Interviewer: The target is an archaeal ribosomal protein eL8/eL30/eS12/Gadd45 domain-containing protein.

Its sequence is: MIDVNKALKDVSKKGTILIGEKQTKAAIKNGSAKLVVMAQNCPSAKPIATLSKEQKVPVYTYPYTGVELGYTCGKNFSVSCLAVLEEGESTILQLVKKRK

The starting nanobody is: QVQLQESGGGLVQAGGSLRLSCAASGRLSDLLNAGWYRQAPGKEREFVATINWKLDTYYADSVKGRFTISRDNAKNTVYLQMNSLKPEDTAVYYCAALDALWLNPRPSGELWDYWGQGTQVTVSS

Structure prediction before any mutation:
Amino acid sequence: MIDVNKALKDVSKKGTILIGEKQTKAAIKNGSAKLVVMAQNCPSAKPIATLSKEQKVPVYTYPYTGVELGYTCGKNFSVSCLAVLEEGESTILQLVKKRK
Amino acid sequence: QVQLQESGGGLVQAGGSLRLSCAASGRLSDLLNAGWYRQAPGKEREFVATINWKLDTYYADSVKGRFTISRDNAKNTVYLQMNSLKPEDTAVYYCAALDALWLNPRPSGELWDYWGQGTQVTVSS
């Protein structure tokens, strides 16, 4: 029930994120990624999902394009995927919080 | 190594209801993600509904409000309650499972690990 657009904006400003396929994969492999966010049209979805499964890192699919994800994160470029390392004041990690 | 077995399909009048079941067997002790897809003759397989380990549910727009996905972890079974059925719901319905921490798997379905054989649902007018 969180406002994902607000949470993404907040984590981009006050948290720690890594943007792009290479940085996202590296963050998954070295254990620093707490959450992966992928745009609906991410071309790297399969390799990232495979690695996230192996390393048990949760994945969230942003329901719009990489252009829209980039805009929400305050970037002037497309963001096809990103890794969240530290949420800061963002509620973004509530997406992976277990209910009850 | 995991096998999925659908049941509950059949012939039903428009406006009627059916409940599909998908029983999982094999080494997968917990399903992280389960879903239903359907394929009508001459069409591509399309997303119907998914449920994850947190019990979050996602539906195709065409079935929202009419279909309900649920799971019984004790029986390792996933259900699809289909109400207010229409002739356009006629299809082979496939159960799918994904052993990954994906909150809302993509509708394309290409990333699902396991698929059932399908059960026919036919809705007559």

Designer: None of these binders has been made or assayed; all structures and binding effects are predictions.

Interviewer: Numbering sequentially along each chain, what do Leu101→Val and Asn104→Gly do together in the binder's CDR3?

Designer: Predicted affinity decreases sharply. In the parent, Leu101 rests against target Lys56 and Pro58 and pairs backbones with Val59, while Asn104 touches target Tyr60 and hydrogen-bonds to Thr61. The mutant has no reliable placement. A shorter side chain and a flexible glycine may loosen this strand pairing, but neither mutation can be blamed alone.

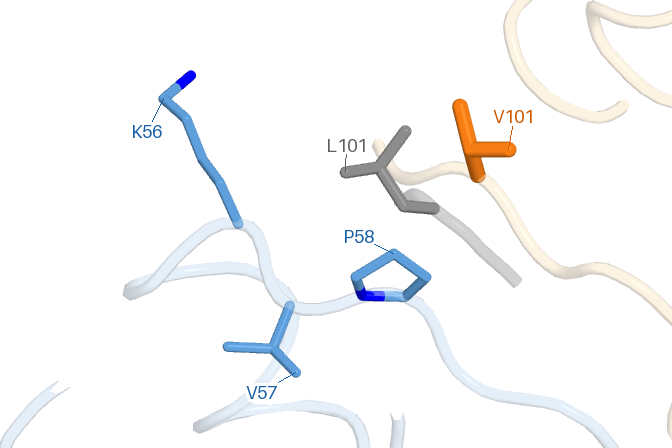
Leu101→Val is overlaid on the parent's pose, with the old side chain gray, the new one orange, and target Lys56, Val57 and Pro58 blue. Only one of the repeated predictions is pictured each time, with dashes for its possible hydrogen bonds; the discussion ignores those that don't recur across predictions.

Interviewer: What about Asp99→Tyr in the same loop?

Designer: It is predicted to be very harmful. Asp99 only grazes target Lys53, and the tyrosine mutant cannot be placed with confidence. Negative charge may suit this lysine-rich patch, but so faint a contact does not explain so large a loss.

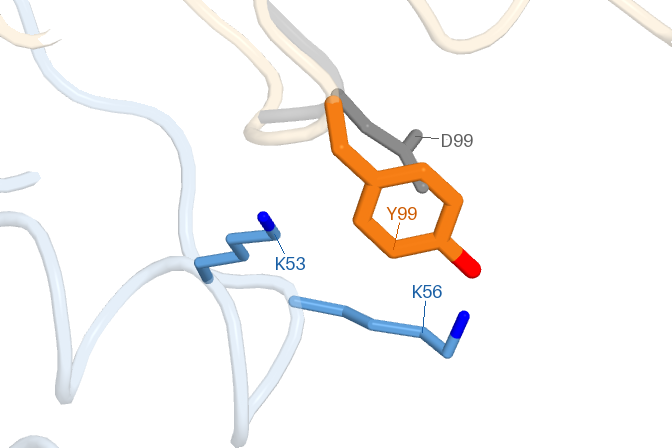
Asp99→Tyr is overlaid on the parent's pose beside target Lys53 and Lys56.

Interviewer: And Leu103→Tyr, also in CDR3?

Designer: Predicted affinity decreases greatly. Leu103 pairs backbones with target Val59 and lies against Tyr60 and Leu95. The mutant's binding mode is uncertain; perhaps the larger, more polar ring fits poorly in this parent.

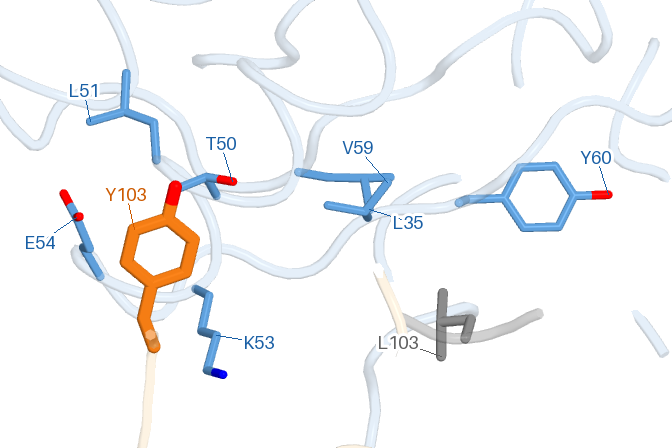
Leu103→Tyr is superimposed on the parent's pose, with target residues including Leu35, Val59 and Tyr60.

Interviewer: How does its neighbor fare with Asn104→Glu?

Designer: The mutation is predicted to be severely harmful. Asn104 hydrogen-bonds with target Thr61 and leans on Tyr60, whereas glutamate yields no dependable complex. Its side chain is longer, charged and unable to donate a hydrogen bond, which probably suits the target's backbone less well.

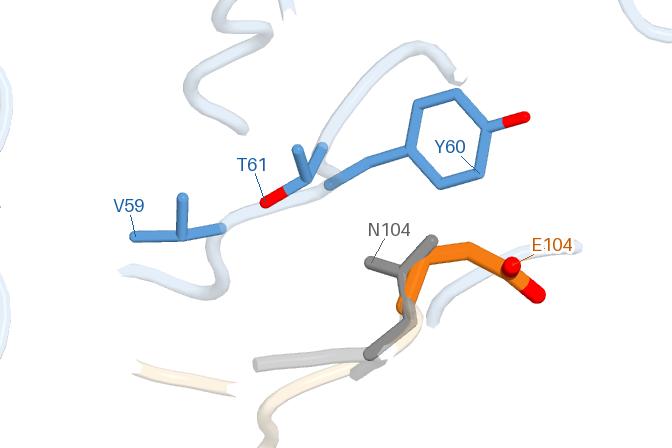
Asn104→Glu is shown with target Val59, Tyr60 and Thr61.

Interviewer: What happens with Ala100→Asp in CDR3?

Designer: There is a large decrease in predicted affinity. Ala100 sits against target Lys53, and the aspartate mutant finds no convincing position. An acid near lysine sounds attractive, but much of lysine is hydrocarbon, and this spot may call for nonpolar contact.

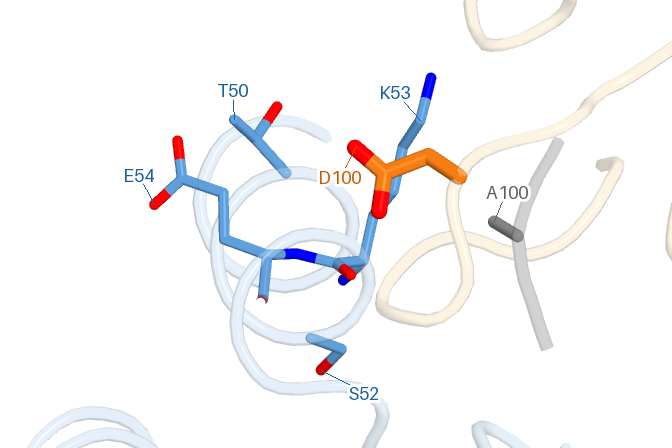
Ala100→Asp is laid onto the parent's pose near target Thr50, Ser52, Lys53 and Glu54.

Interviewer: Over in CDR2, what does Lys54→Glu do?

Designer: It is predicted to be harmful. Lys54 hydrogen-bonds to the backbone of target Leu95 and Lys97 and lies along Lys97 and Arg99. The mutant's contacts are unresolved. Glutamate cannot donate to backbone carbonyls, which may outweigh any attraction to those basic residues.

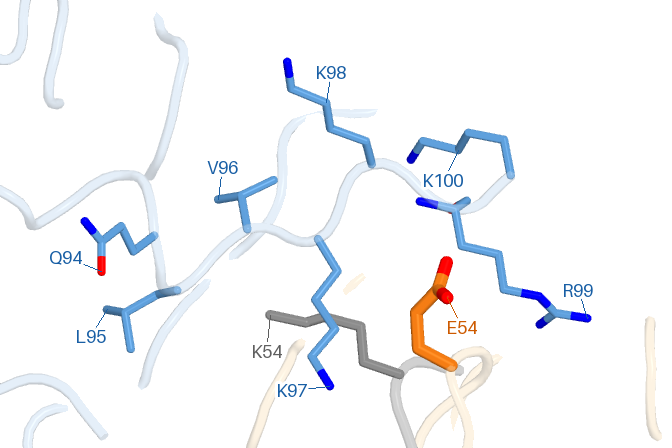
Lys54→Glu appears beside the target stretch from Gln94 to Lys100.

Interviewer: And Asp56→Gly in that loop?

Designer: Predicted affinity decreases steeply. Asp56 forms a salt bridge with target Arg99, and the glycine mutant has no trustworthy placement. Lost charge and added flexibility could both contribute. The starting design remains the parent.

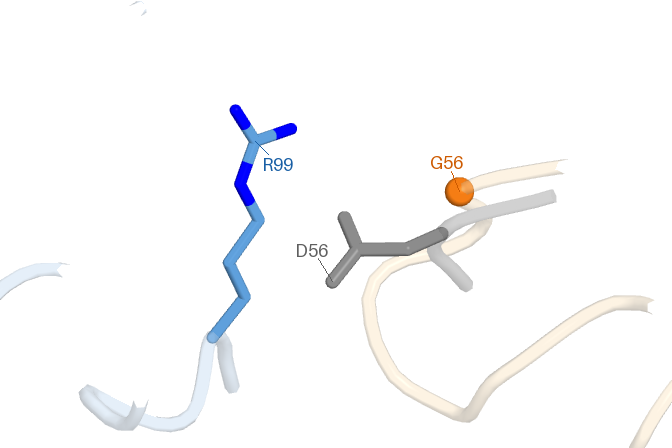
Asp56→Gly is shown with target Arg99.

Interviewer: Back in CDR3, what about Leu103→Gly?

Designer: That is predicted to be very harmful. Glycine has no side chain to replace leucine against target Tyr60 and Leu95, and no clear binding mode emerges. It could in principle still pair with target Val59, but that pairing probably needs side-chain support.

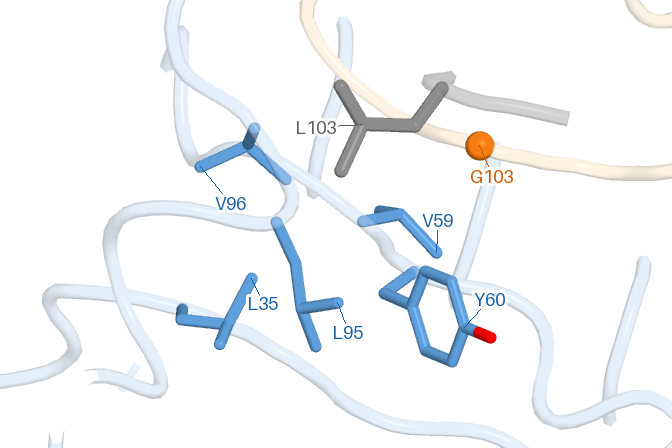
Leu103→Gly appears among target Leu35, Val59, Tyr60, Leu95 and Val96.

Interviewer: What does Ala100→Phe do there in CDR3?

Designer: Predicted affinity increases, and this mutant becomes the parent. Alanine touches only target Lys53, while the ring also reaches Ser52, Lys56, Val57, Pro58 and Val59, apparently filling space between helix and strand. Elsewhere, binder Leu32 now meets target Lys98, and binder Trp53 touches target Val96 and hydrogen-bonds to the Lys97 backbone. Binder Asn104 loses its contact with target Tyr60.

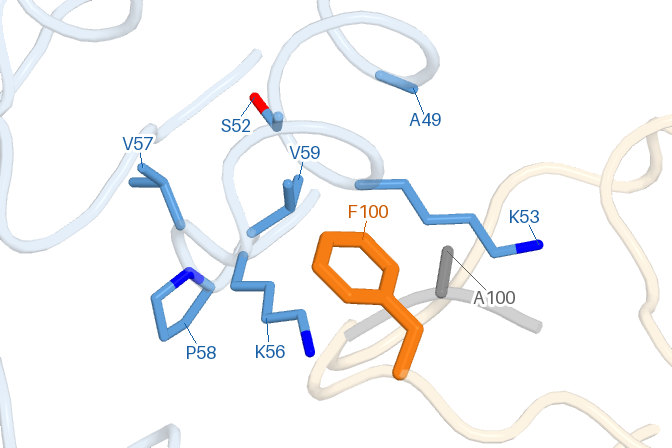
Ala100→Phe is shown with target residues including Ser52, Lys53 and Lys56 through Val59.

Interviewer: On that parent, how does Asn104→Ser fare?

Designer: Predicted affinity decreases sharply. Asn104 still touches and hydrogen-bonds with target Thr61 in the parent, but the serine mutant cannot be positioned reliably. Serine may be too short. Together with the glutamate result, this suggests that both the amide and its reach matter.

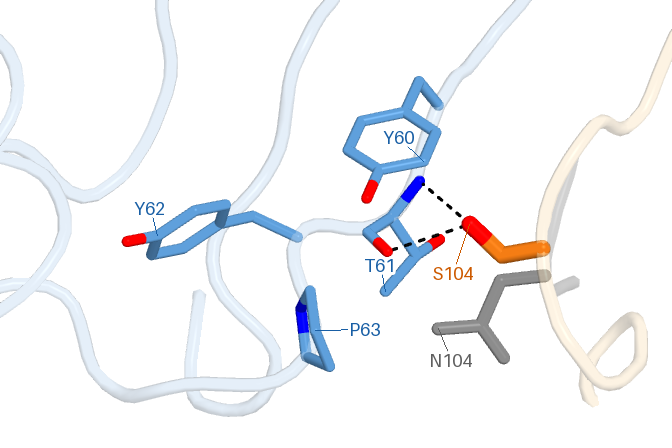
Asn104→Ser is shown beside target Tyr60, Thr61, Tyr62 and Pro63.

Interviewer: What about Leu32→Asp in CDR1 combined with Leu103→Tyr in CDR3?

Designer: The pair is predicted to be helpful, and both are carried forward. Where Leu32 simply touches target Lys98, Asp32 forms a salt bridge. Tyr103 keeps leucine's backbone bonds to target Val59 and Thr61 and its contacts with Tyr60 and Leu95. Binder Lys54 loses its hydrogen bond to target Leu95, and binder Phe100 no longer touches target Lys56.

Tyrosine alone is predicted to be very harmful in the starting design, so context seems to matter. Phe100 may help accommodate it, or the salt bridge may offset a cost; neither mutation is isolated here.

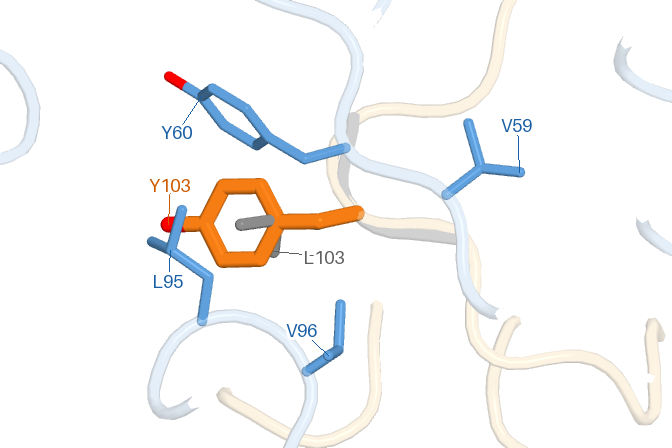
Leu103→Tyr appears with target Val59, Tyr60, Leu95 and Val96.

Interviewer: And Tyr103→Gly on this parent?

Designer: It is predicted to be severely harmful. Tyr103 pairs with the target's strand and covers Tyr60 and Leu95, whereas glycine leaves the complex ill-defined. As with Leu103→Gly, the position seems to need a substantial hydrophobic side chain.

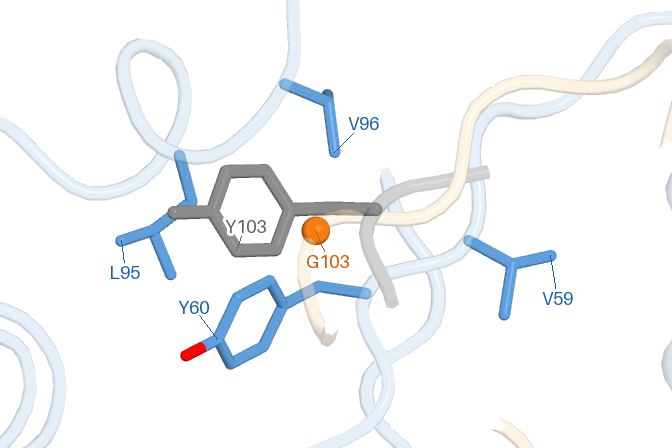
Tyr103→Gly is shown with target Val59, Tyr60, Leu95 and Val96.

Interviewer: Further along CDR3, what does Ser108→Phe do?

Designer: Predicted affinity increases, so Phe108 joins the parent. Serine makes no lasting contact, but the ring settles against Ala45 and Lys46 on the target's helix, and binder Glu110 also comes against Lys46. Covering the alanine's methyl group and the lysine's hydrocarbon stem plausibly explains the gain.

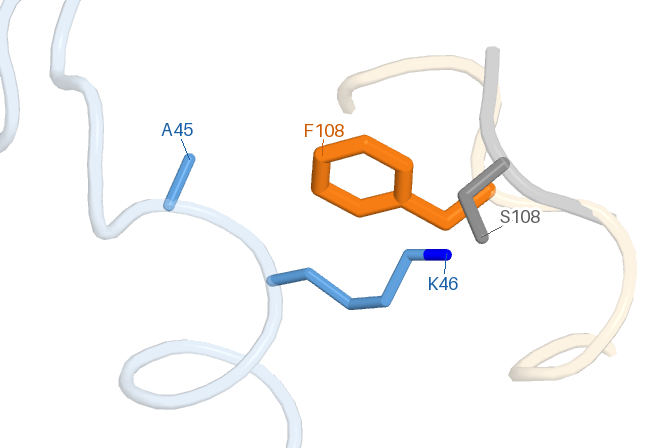
Ser108→Phe appears beside target Ala45 and Lys46.

Interviewer: How about Asp113→Lys in the same loop?

Designer: The charge reversal is predicted to be harmful. Asp113 forms a salt bridge with target Lys53, while the new lysine holds no steady contact. The backbone hydrogen bond from binder Leu111 to Lys53 also disappears. Repulsion between like charges is a likely contributor.

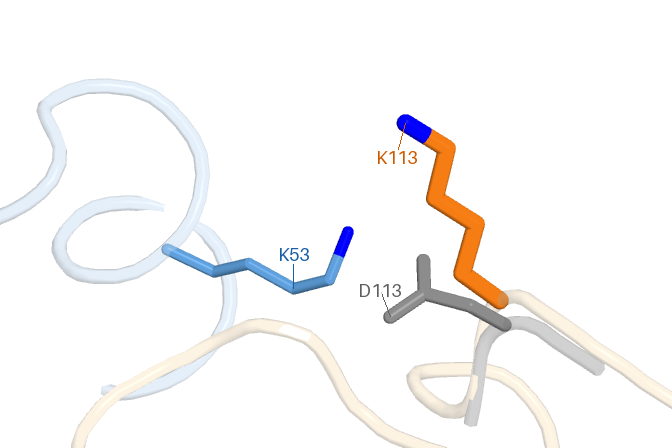
Asp113→Lys is shown with target Lys53.

Interviewer: And nearby, Leu111→Tyr?

Designer: Predicted affinity decreases greatly. Leu111 lies against target Ala49 and Thr50, with a backbone hydrogen bond to Lys53. Tyrosine keeps all that, touches target Lys46, and adds hydrogen bonds to its backbone and to Thr50, although binder Leu98 loses contact with target Lys53. These contacts do not explain the drop, and they show that extra hydrogen bonds are no guarantee of a better prediction.

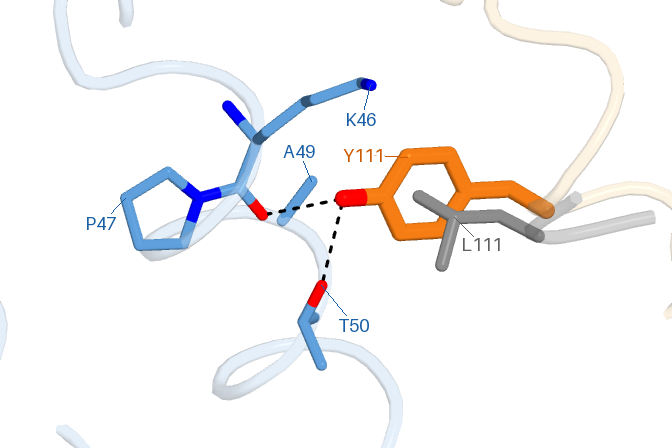
Leu111→Tyr appears with target Lys46, Pro47, Ala49 and Thr50.

Interviewer: What happens with Trp53→Ser in CDR2?

Designer: It is predicted to be harmful. Trp53 lies against target Val96 and Lys98 and hydrogen-bonds to the Lys97 backbone; serine keeps none of this. Target Lys98 also loses its salt bridge with binder Asp32 and its contact with binder Leu101, suggesting that the indole holds this target loop in place.

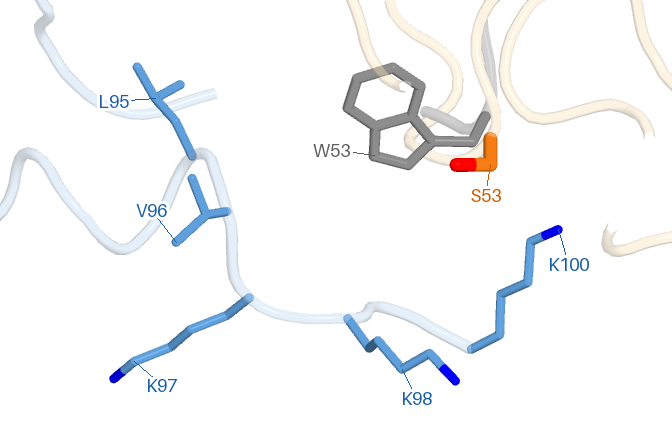
Trp53→Ser is shown with target Leu95 through Lys98, and Lys100.

Interviewer: Which design ranks best overall?

Designer: The one carrying Leu32→Asp, Ala100→Phe, Leu103→Tyr and Ser108→Phe. Its predicted affinity is far above the starting design's, and its interface is modelled with confidence.

Its sequence is: QVQLQESGGGLVQAGGSLRLSCAASGRLSDLDNAGWYRQAPGKEREFVATINWKLDTYYADSVKGRFTISRDNAKNTVYLQMNSLKPEDTAVYYCAALDFLWYNPRPFGELWDYWGQGTQVTVSS

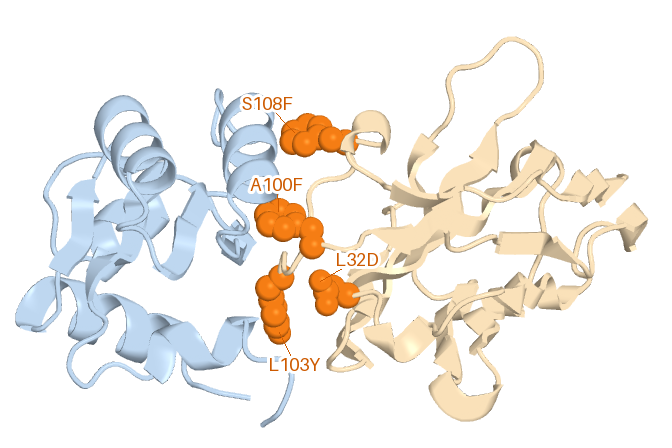
The whole final complex shows the target in pale blue, the binder in pale orange, and side chains that differ from the start as orange spheres.

Interviewer: So what does this target want from a binder?

Designer: The predictions favor a CDR3 whose backbone pairs with the target's strand at Val59 and Thr61. That binder stretch carries a large nonpolar ring at 100, hydrophobic Leu101 and Trp102, leucine or tyrosine at 103 depending on context, and asparagine's amide at 104. Against the target's helix, they favor an aromatic at binder position 108, leucine at 111, and an acid at 113 facing target Lys53.

Near the target's basic tail, they favor the binder's bulky Trp53 and hydrogen-bond donor Lys54. Binder Asp32 pairs with target Lys98, though its benefit is seen only alongside Tyr103. Binder Asp56 matters in the starting design, but its salt bridge is absent from the final interface.

The predictions argue against glycine at binder positions 56 and 103, acids at 54, 100 and 104, serine at 53 and 104, and lysine at 113. Nor do they favor aromatic rings everywhere: tyrosine at 99 or 111 is predicted to be very harmful.